The target is a bacterial 2Fe-2S ferredoxin-type domain-containing protein.

Target sequence: MVLEEKEDIFRIVVQPYTASFDCGPNETLLQGSRRCGLTLFNNCQQGECGKCKVRIREGRVRLGSFMPSALSFEDLQADHTLACRSFPLSNLEIVAELTGWPEERHYSRPEENSSSNS

Starting minibinder sequence: GPSLEAIAYEMSPENMSPEERRVLADAARDAIANGEPPQPVPPEWSPLIAVAREVMREQGVDVDSVSDGQAMIAIANVVDFRKAKRQ

A model of the two together, with the target as the first chain:
Amino acid sequence: MVLEEKEDIFRIVVQPYTASFDCGPNETLLQGSRRCGLTLFNNCQQGECGKCKVRIREGRVRLGSFMPSALSFEDLQADHTLACRSFPLSNLEIVAELTGWPEERHYSRPEENSSSNS
Amino acid sequence: GPSLEAIAYEMSPENMSPEERRVLADAARDAIANGEPPQPVPPEWSPLIAVAREVMREQGVDVDSVSDGQAMIAIANVVDFRKAKRQ
Repeated sequence: MVLEEKEDIFRIVVQPYTASFDCGPNETLLQGSRRCGLTLFNNCQQGECGKCKVRIREGRVRLGSFMPSALSFEDLQADHTLACRSFPLSNLEIVAELTGWPEERHYSRPEENSSSNS
Repeated sequence: GPSLEAIAYEMSPENMSPEERRVLADAARDAIANGEPPQPVPPEWSPLIAVAREVMREQGVDVDSVSDGQAMIAIANVVDFRKAKRQ
């Protein structure tokens, strides 16, 4: 299998549940998730509120402008970034909440959702 | 995680690899080119920004064009690079 588009498209795995979406290097993680139908939690989308904060377990991002109130130095040291202001530079594994489904509840508990289906 | 003091120490000339210096400079240039606006910068970043500006200057960045907020963005990108890099 040839991965000639690896530099144009990265795979973003979202923990704690085994969900993933594709994201290109010229779109933010939030934009890619939305396009794929697995929308990451967000609000302002401008790096100002911090609602799109995620933790990077594996991989690299390029971070654009952000408000320190939305992403503190402590957050950076703990491998956090803002999905609305970060562009992937590699495949990623992140810890985040998902939205984009009806506004009932946050995505269900990982154990119940991970009933070994994918 | 490491404090701002620890990161500032790690960004001293003897502790920064040529690749890390390039990442810092590229991030600064990207912030300028992308028109990233000035950001409020907490005062505890000041020593780190000062060291970063010296590295940027050595790398040929027009440091007079780099706001403190843009420098903060550049530093944040080096922190991410170091965490991802197996060094």

Every structure here, and the effect of every mutation, is inferred from computer prediction rather than measured.

What does W45F + A76L + A84E do to the starting design? It is predicted to weaken binding greatly, so the start remains the running best. Originally, binder Trp45 in helix 3 rests on target Phe73 and Leu76, while in helix 4 Ala76 meets target Phe66 and Leu76, and Ala84 meets target Arg60. The candidate cannot be placed reliably on the target. Leucine may crowd the space alanine occupied, but no single mutation can be blamed.

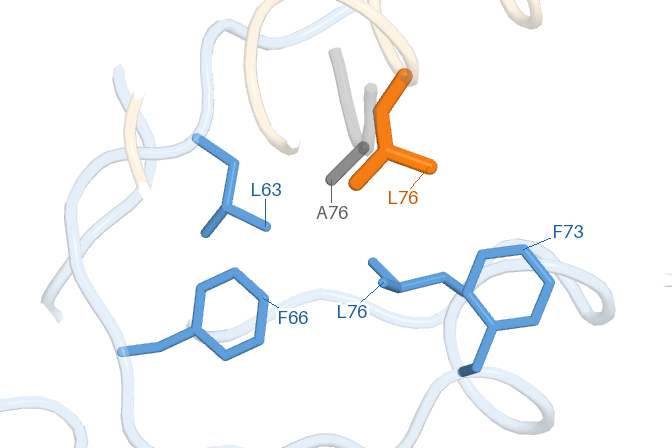
A76L beside target Leu63, Phe66, Phe73 and Leu76, with the old side chain gray, the new one orange and target residues blue. The close-ups each come from a single predicted structure, whose polar contacts are dashed; some don't hold up in repeat predictions, and the text doesn't count them.

Does K83R, one positive side chain for another in helix 4, make a difference? It is predicted to strengthen binding, and this candidate becomes the running best. The lysine lay against target Asp79 and hydrogen-bonded to the backbone of target Gln77. Arginine keeps the Asp79 contact, reaches target Ile56 and bonds instead to the backbone of target Gly59, while binder Arg86 gains a salt bridge to Asp79. Its broad, flat tip probably suits a site offering both a backbone partner and a hydrophobic surface.

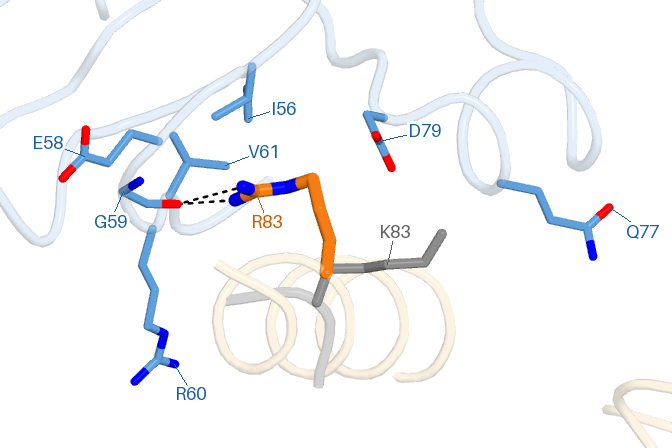
K83R with target Ile56, Gly59, Gln77 and Asp79.

With Arg83 carried forward, how does A76M + N77V + R83I fare? It is predicted to be very harmful, and no dependable binding arrangement emerges. In the running best, binder Asn77 and Arg83 hydrogen-bond to the target backbone at Leu63 and Gly59, respectively. Valine and isoleucine side chains cannot make such bonds, and methionine needs more room than Ala76. Any of these helix 4 changes could contribute.

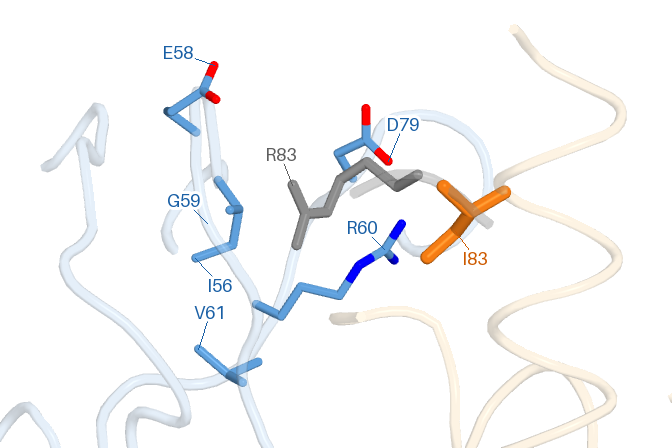
R83I with target Ile56, Gly59 and Asp79.

What if M72F puts an aromatic ring in helix 4? Binding is predicted to weaken sharply. Binder Met72 sits against target Phe66 and Pro68. Phenylalanine keeps those neighbors and adds target Phe73, which binder Ile75 now also meets, but binder Ala76 loses contact with target Leu76. The rigid ring may shift a helix that flexible methionine lets settle. Added contacts need not mean a better fit.

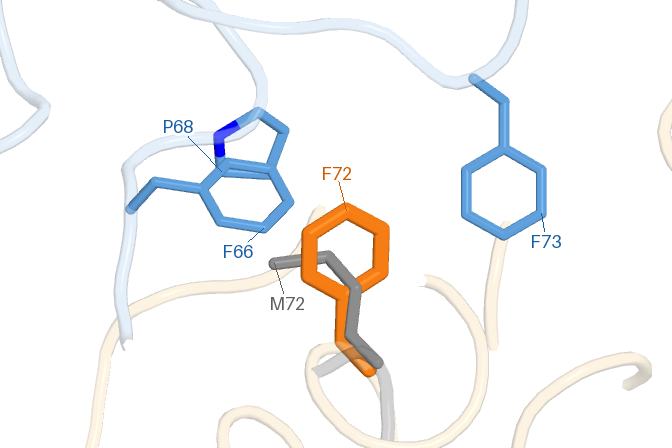
M72F with target Phe66, Pro68 and Phe73.

What should we expect of L4P + Q39F + D80W? The combination is predicted to be very harmful. In helix 1, proline gives up the contact Leu4 had with target Phe73. In the binder's loop, Phe39 lies against target Phe66 and Met67 but lacks glutamine's hydrogen bond to the Phe66 backbone. In helix 4, Trp80 spreads over a patch including target Ile56, Val61 and His80, sacrificing aspartate's bond to the Val61 backbone. Target Asp79 also switches its salt bridge from binder Arg86 to Arg83. Trading backbone bonds for bulk may be costly, though proline could matter as much.

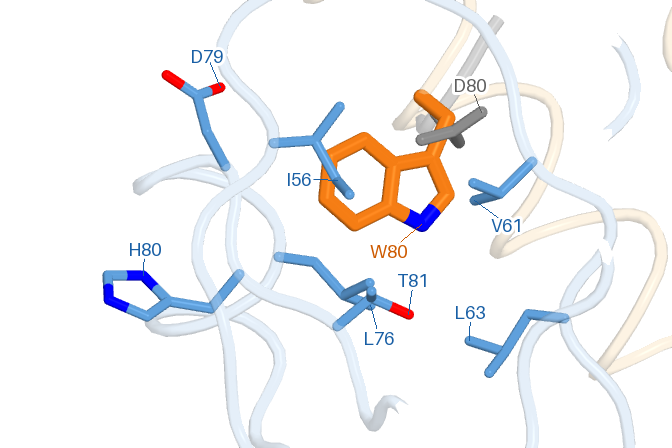
D80W with target Ile56, Val61, Asp79, His80 and Thr81.

And I7T + A76Y + R83M? This candidate is predicted to weaken binding greatly, and its position on the target is too uncertain to read contacts from. Threonine offers less hydrophobic surface where binder Ile7 met target Phe73, and methionine cannot reproduce arginine's hydrogen bond. Every candidate that enlarges binder Ala76 has fared badly, which suggests limited room, although other mutations always came along.

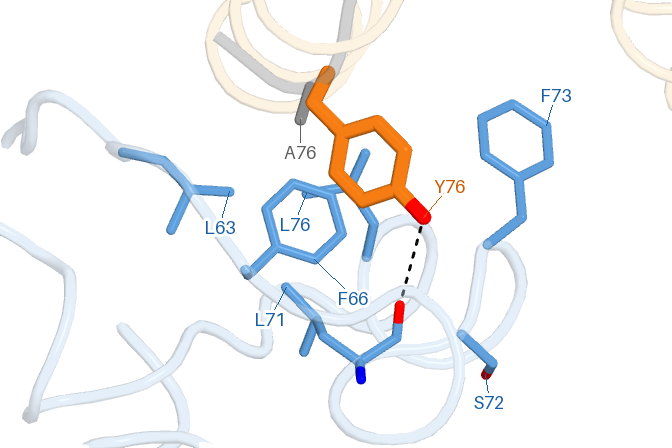
A76Y with target Leu63, Phe66, Phe73 and Leu76.

Does moving a side-chain branch with I7L matter? It is predicted to be harmless, and the running best stays as it is. Leucine in helix 1 leans on target Phe73 as isoleucine did. Binder Pro2 picks up target Gln77, while binder Leu48 loses Phe73. This position apparently does not demand one exact hydrophobic shape.

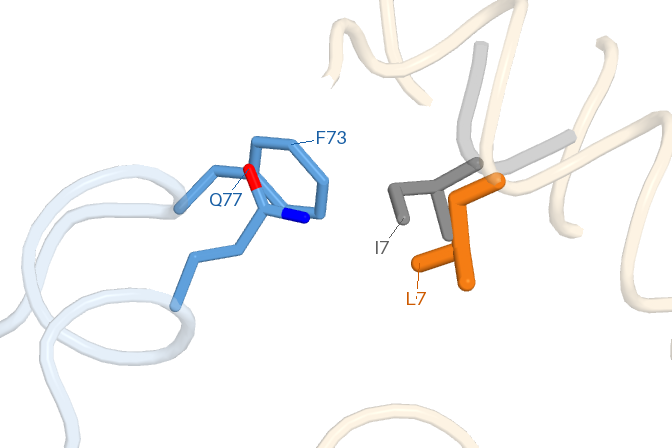
I7L with target Phe73 and Gln77.

What happens when E36S puts serine in the binder's loop? Predicted binding is essentially unchanged, and the mutation is not kept. Glu36 made a hydrogen bond to target Ser65 and a salt bridge to target Arg85, whereas serine only grazes Ser65. A new salt bridge between binder Asp30 and target Arg62 may compensate, or the original pairing may contribute little.

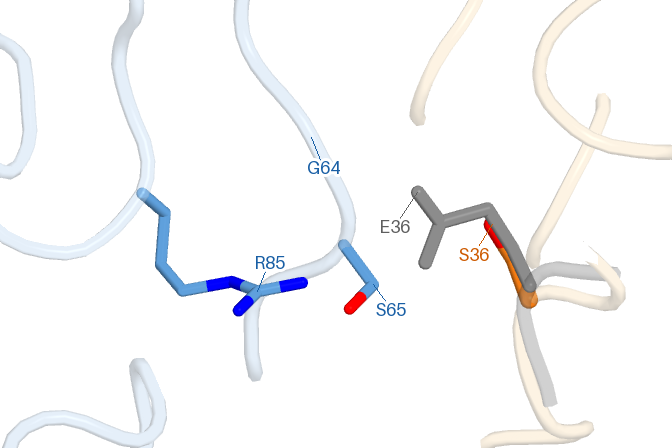
E36S with target Gly64, Ser65 and Arg85.

How is S3P, near the beginning of helix 1, received? It is predicted to be harmless, with no gain to carry forward. Neither serine nor proline holds a consistent contact with the target in this comparison. Proline is often tolerated in a helix's first turn, where its missing backbone hydrogen is not needed, and that may apply here.

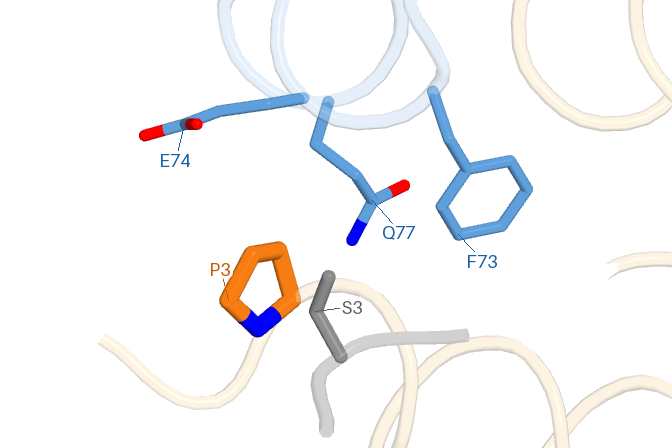
S3P with target Phe73, Glu74 and Gln77.

What about I73S, a small polar residue in helix 4? It is predicted to weaken binding. Binder Ile73 covers Gly64 and Ser65 in a target loop, and serine replaces that packing with a hydrogen bond to the Gly64 backbone. Binder Glu36 also settles against Ser65. The new bond, which must compete with water, probably does not repay the lost coverage.

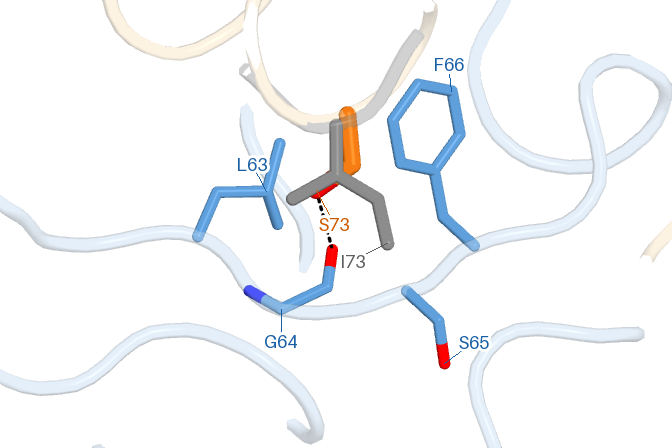
I73S with target Leu63, Gly64, Ser65 and Phe66.

What does proline do late in helix 4, as R83P? It is predicted to be very harmful. Arginine's contacts with target Ile56 and Gly59 vanish, and proline scarcely reaches target Asp79. Although binder Val79 gains target Gln77, other neighbors suffer: Asp80 loses its bond to target Val61, Ala84 leaves target Arg60, and Arg86 loses its salt bridge. Such widespread losses suggest that proline distorts this end of the helix.

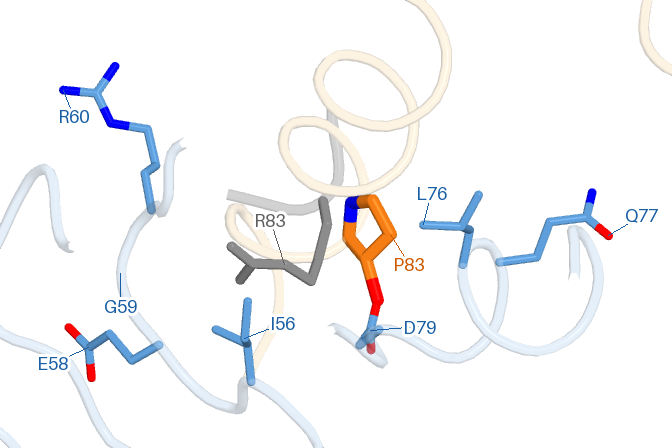
R83P with target Ile56, Gly59, Arg60 and Asp79.

How does S3T + R83A + Q87V compare with the running best? It is predicted to weaken binding. Binder Thr3, like serine, has no lasting target contact. Ala83 retains only target Asp79, and binder Asp80 loses its bond to target Val61. At the binder's end, Gln87 had touched target Glu58 and hydrogen-bonded to the backbone of target Arg57, which valine merely brushes. Binder Pro2 gains target Gln77, but the lost backbone bonds plausibly outweigh that.

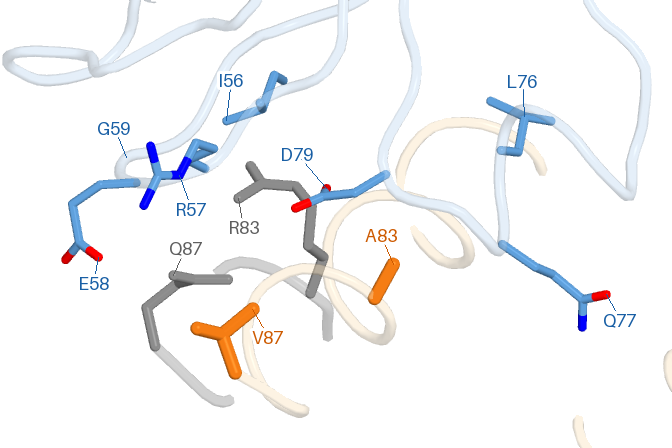
R83A + Q87V with target Ile56, Arg57, Glu58, Gly59 and Asp79.

Where does I7V + I75E + R86H land? It is predicted to be very harmful, and yields no trustworthy complex. Previously, binder Ile7 rested on target Phe73, Ile75 skimmed the same ring, and Arg86 paired with target Asp79. A negative charge near that hydrophobic patch could be unfavorable, and mostly neutral histidine is a poor salt-bridge partner, but these effects cannot be separated.

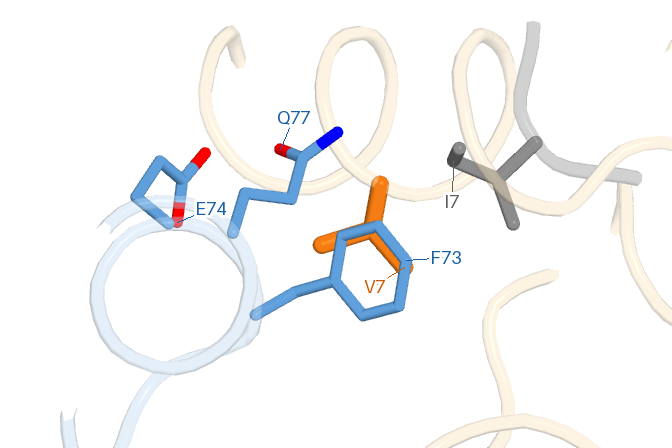
I7V, laid onto the earlier design's pose, with target Phe73, Glu74 and Gln77.

What follows from lengthening a helix 4 side chain with A84Q? The mutation is predicted to be harmful. Alanine and glutamine both lie against target Arg60, so the contacts do not explain the decline.

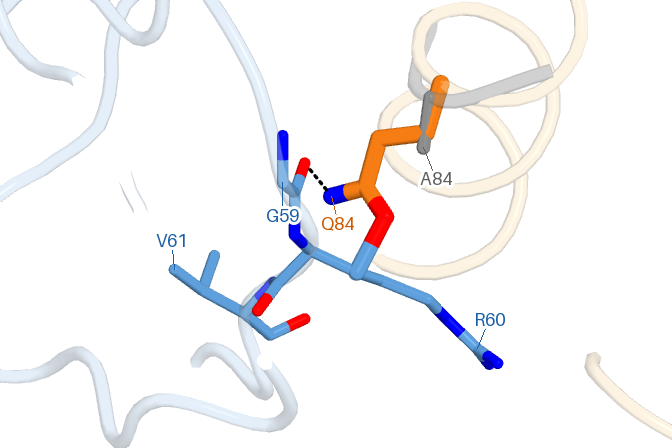
A84Q with target Gly59, Arg60 and Val61.

And A84S, at the same position? This one is predicted to be harmless, and the running best keeps alanine. Serine preserves the contact with target Arg60. It is close to alanine in size, and its hydroxyl finds no evident hydrogen-bond partner on the target.

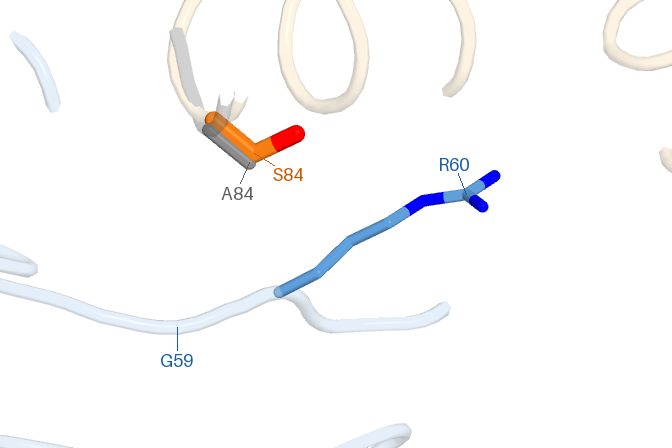
A84S with target Gly59 and Arg60.

What comes of I7A + P37G + A84H? The combination is predicted to be helpful, and it becomes the running best. Binder Ala7 still touches target Phe73, and His84 still meets target Arg60. In the binder's loop, Pro37 hardly reached target Ser65, whereas Gly37 hydrogen-bonds to it through its own backbone. Binder Gln39 and Ile73 also gain packing against target Phe66. Glycine's flexibility may let the loop fit more closely, though none of these mutations is tested alone.

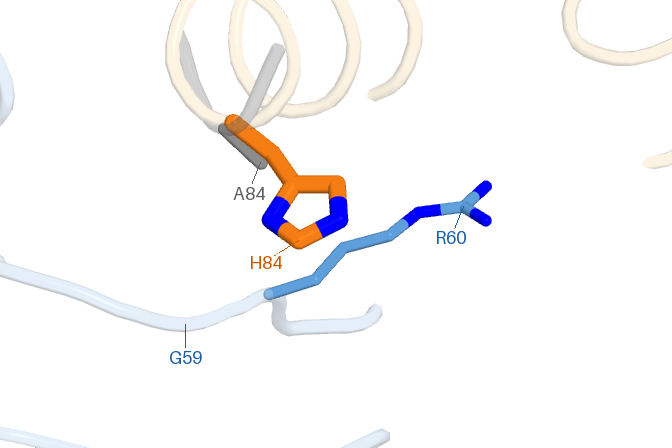
A84H with target Gly59 and Arg60.

Building on that candidate, what does G37Y do in the loop? It is predicted to weaken binding. Glycine's backbone bond to target Ser65 gives way to a glancing touch from tyrosine, and binder Gln39 loses its bond to the backbone of target Phe66. Since neither proline nor tyrosine makes the Ser65 bond, the loop may need a shape that glycine adopts more easily.

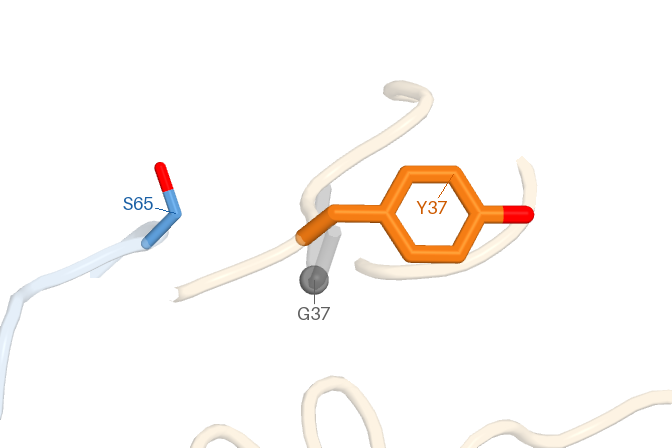
G37Y with target Ser65.

What if L4R places a charge in helix 1? It is predicted to be harmful. Leucine packed against target Phe73, while arginine forms a salt bridge with neighboring Glu74 instead. Farther away, binder Gln39 loses both its packing and its hydrogen bond with target Phe66. The charge pair seems a poor substitute for covering the aromatic ring.

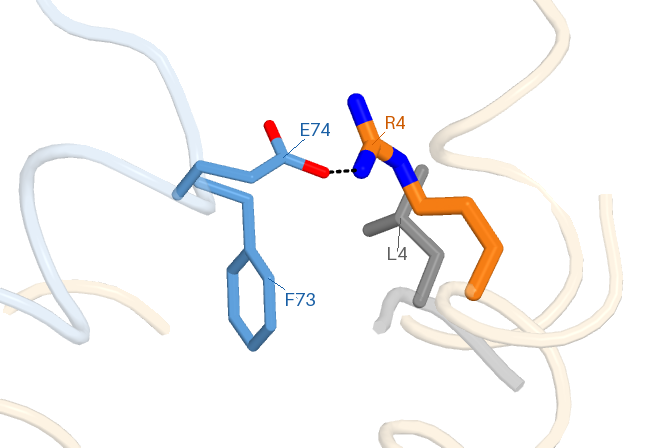
L4R with target Phe73 and Glu74.

The best design overall carries I7A + P37G + K83R + A84H. Together these mutations are predicted to strengthen binding greatly over the start, and the interface is modelled with confidence.

Final sequence: GPSLEAAAYEMSPENMSPEERRVLADAARDAIANGEGPQPVPPEWSPLIAVAREVMREQGVDVDSVSDGQAMIAIANVVDFRRHKRQ

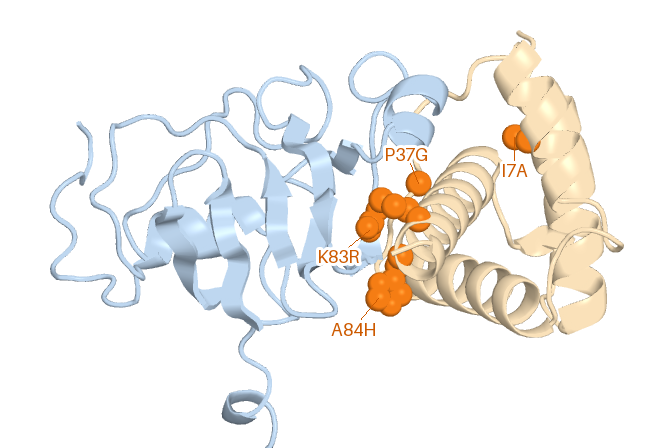
The whole final complex, with the target pale blue, the binder pale orange and the side chains that differ from the start as orange spheres.

So what does this target want from a binder? The predictions favor well-fitted hydrophobic cover for its Phe66, Pro68, Phe73 and Leu76. Binder Leu4, Trp45, Leu48 and Val79 gather around Phe73, with some freedom at position 7, while flexible Met72 and small Ala76 meet Phe66. Binder position 73 favors isoleucine over serine against the target loop at Gly64 and Ser65.

They also favor polar side chains that reach the target's backbone: binder Gln39 to Phe66, Asn77 to Leu63, Asp80 to Val61, Arg83 to Gly59, and Gln87 to Arg57 and Gly59. Arginine at 83 has the clearest support, because it is predicted to help on its own. Binder Arg86 adds a salt bridge to target Asp79, and Gly37 brings the loop's backbone to target Ser65. Facing target Arg60, position 84 accepts alanine, serine and, at least in combination, histidine, but disfavors glutamine.

The predictions argue against aromatic bulk at binder positions 37 and 72, proline at 83, arginine at 4 and, less certainly, large side chains at 76. On this surface, a new contact is seldom predicted to pay when it displaces existing packing or a backbone hydrogen bond.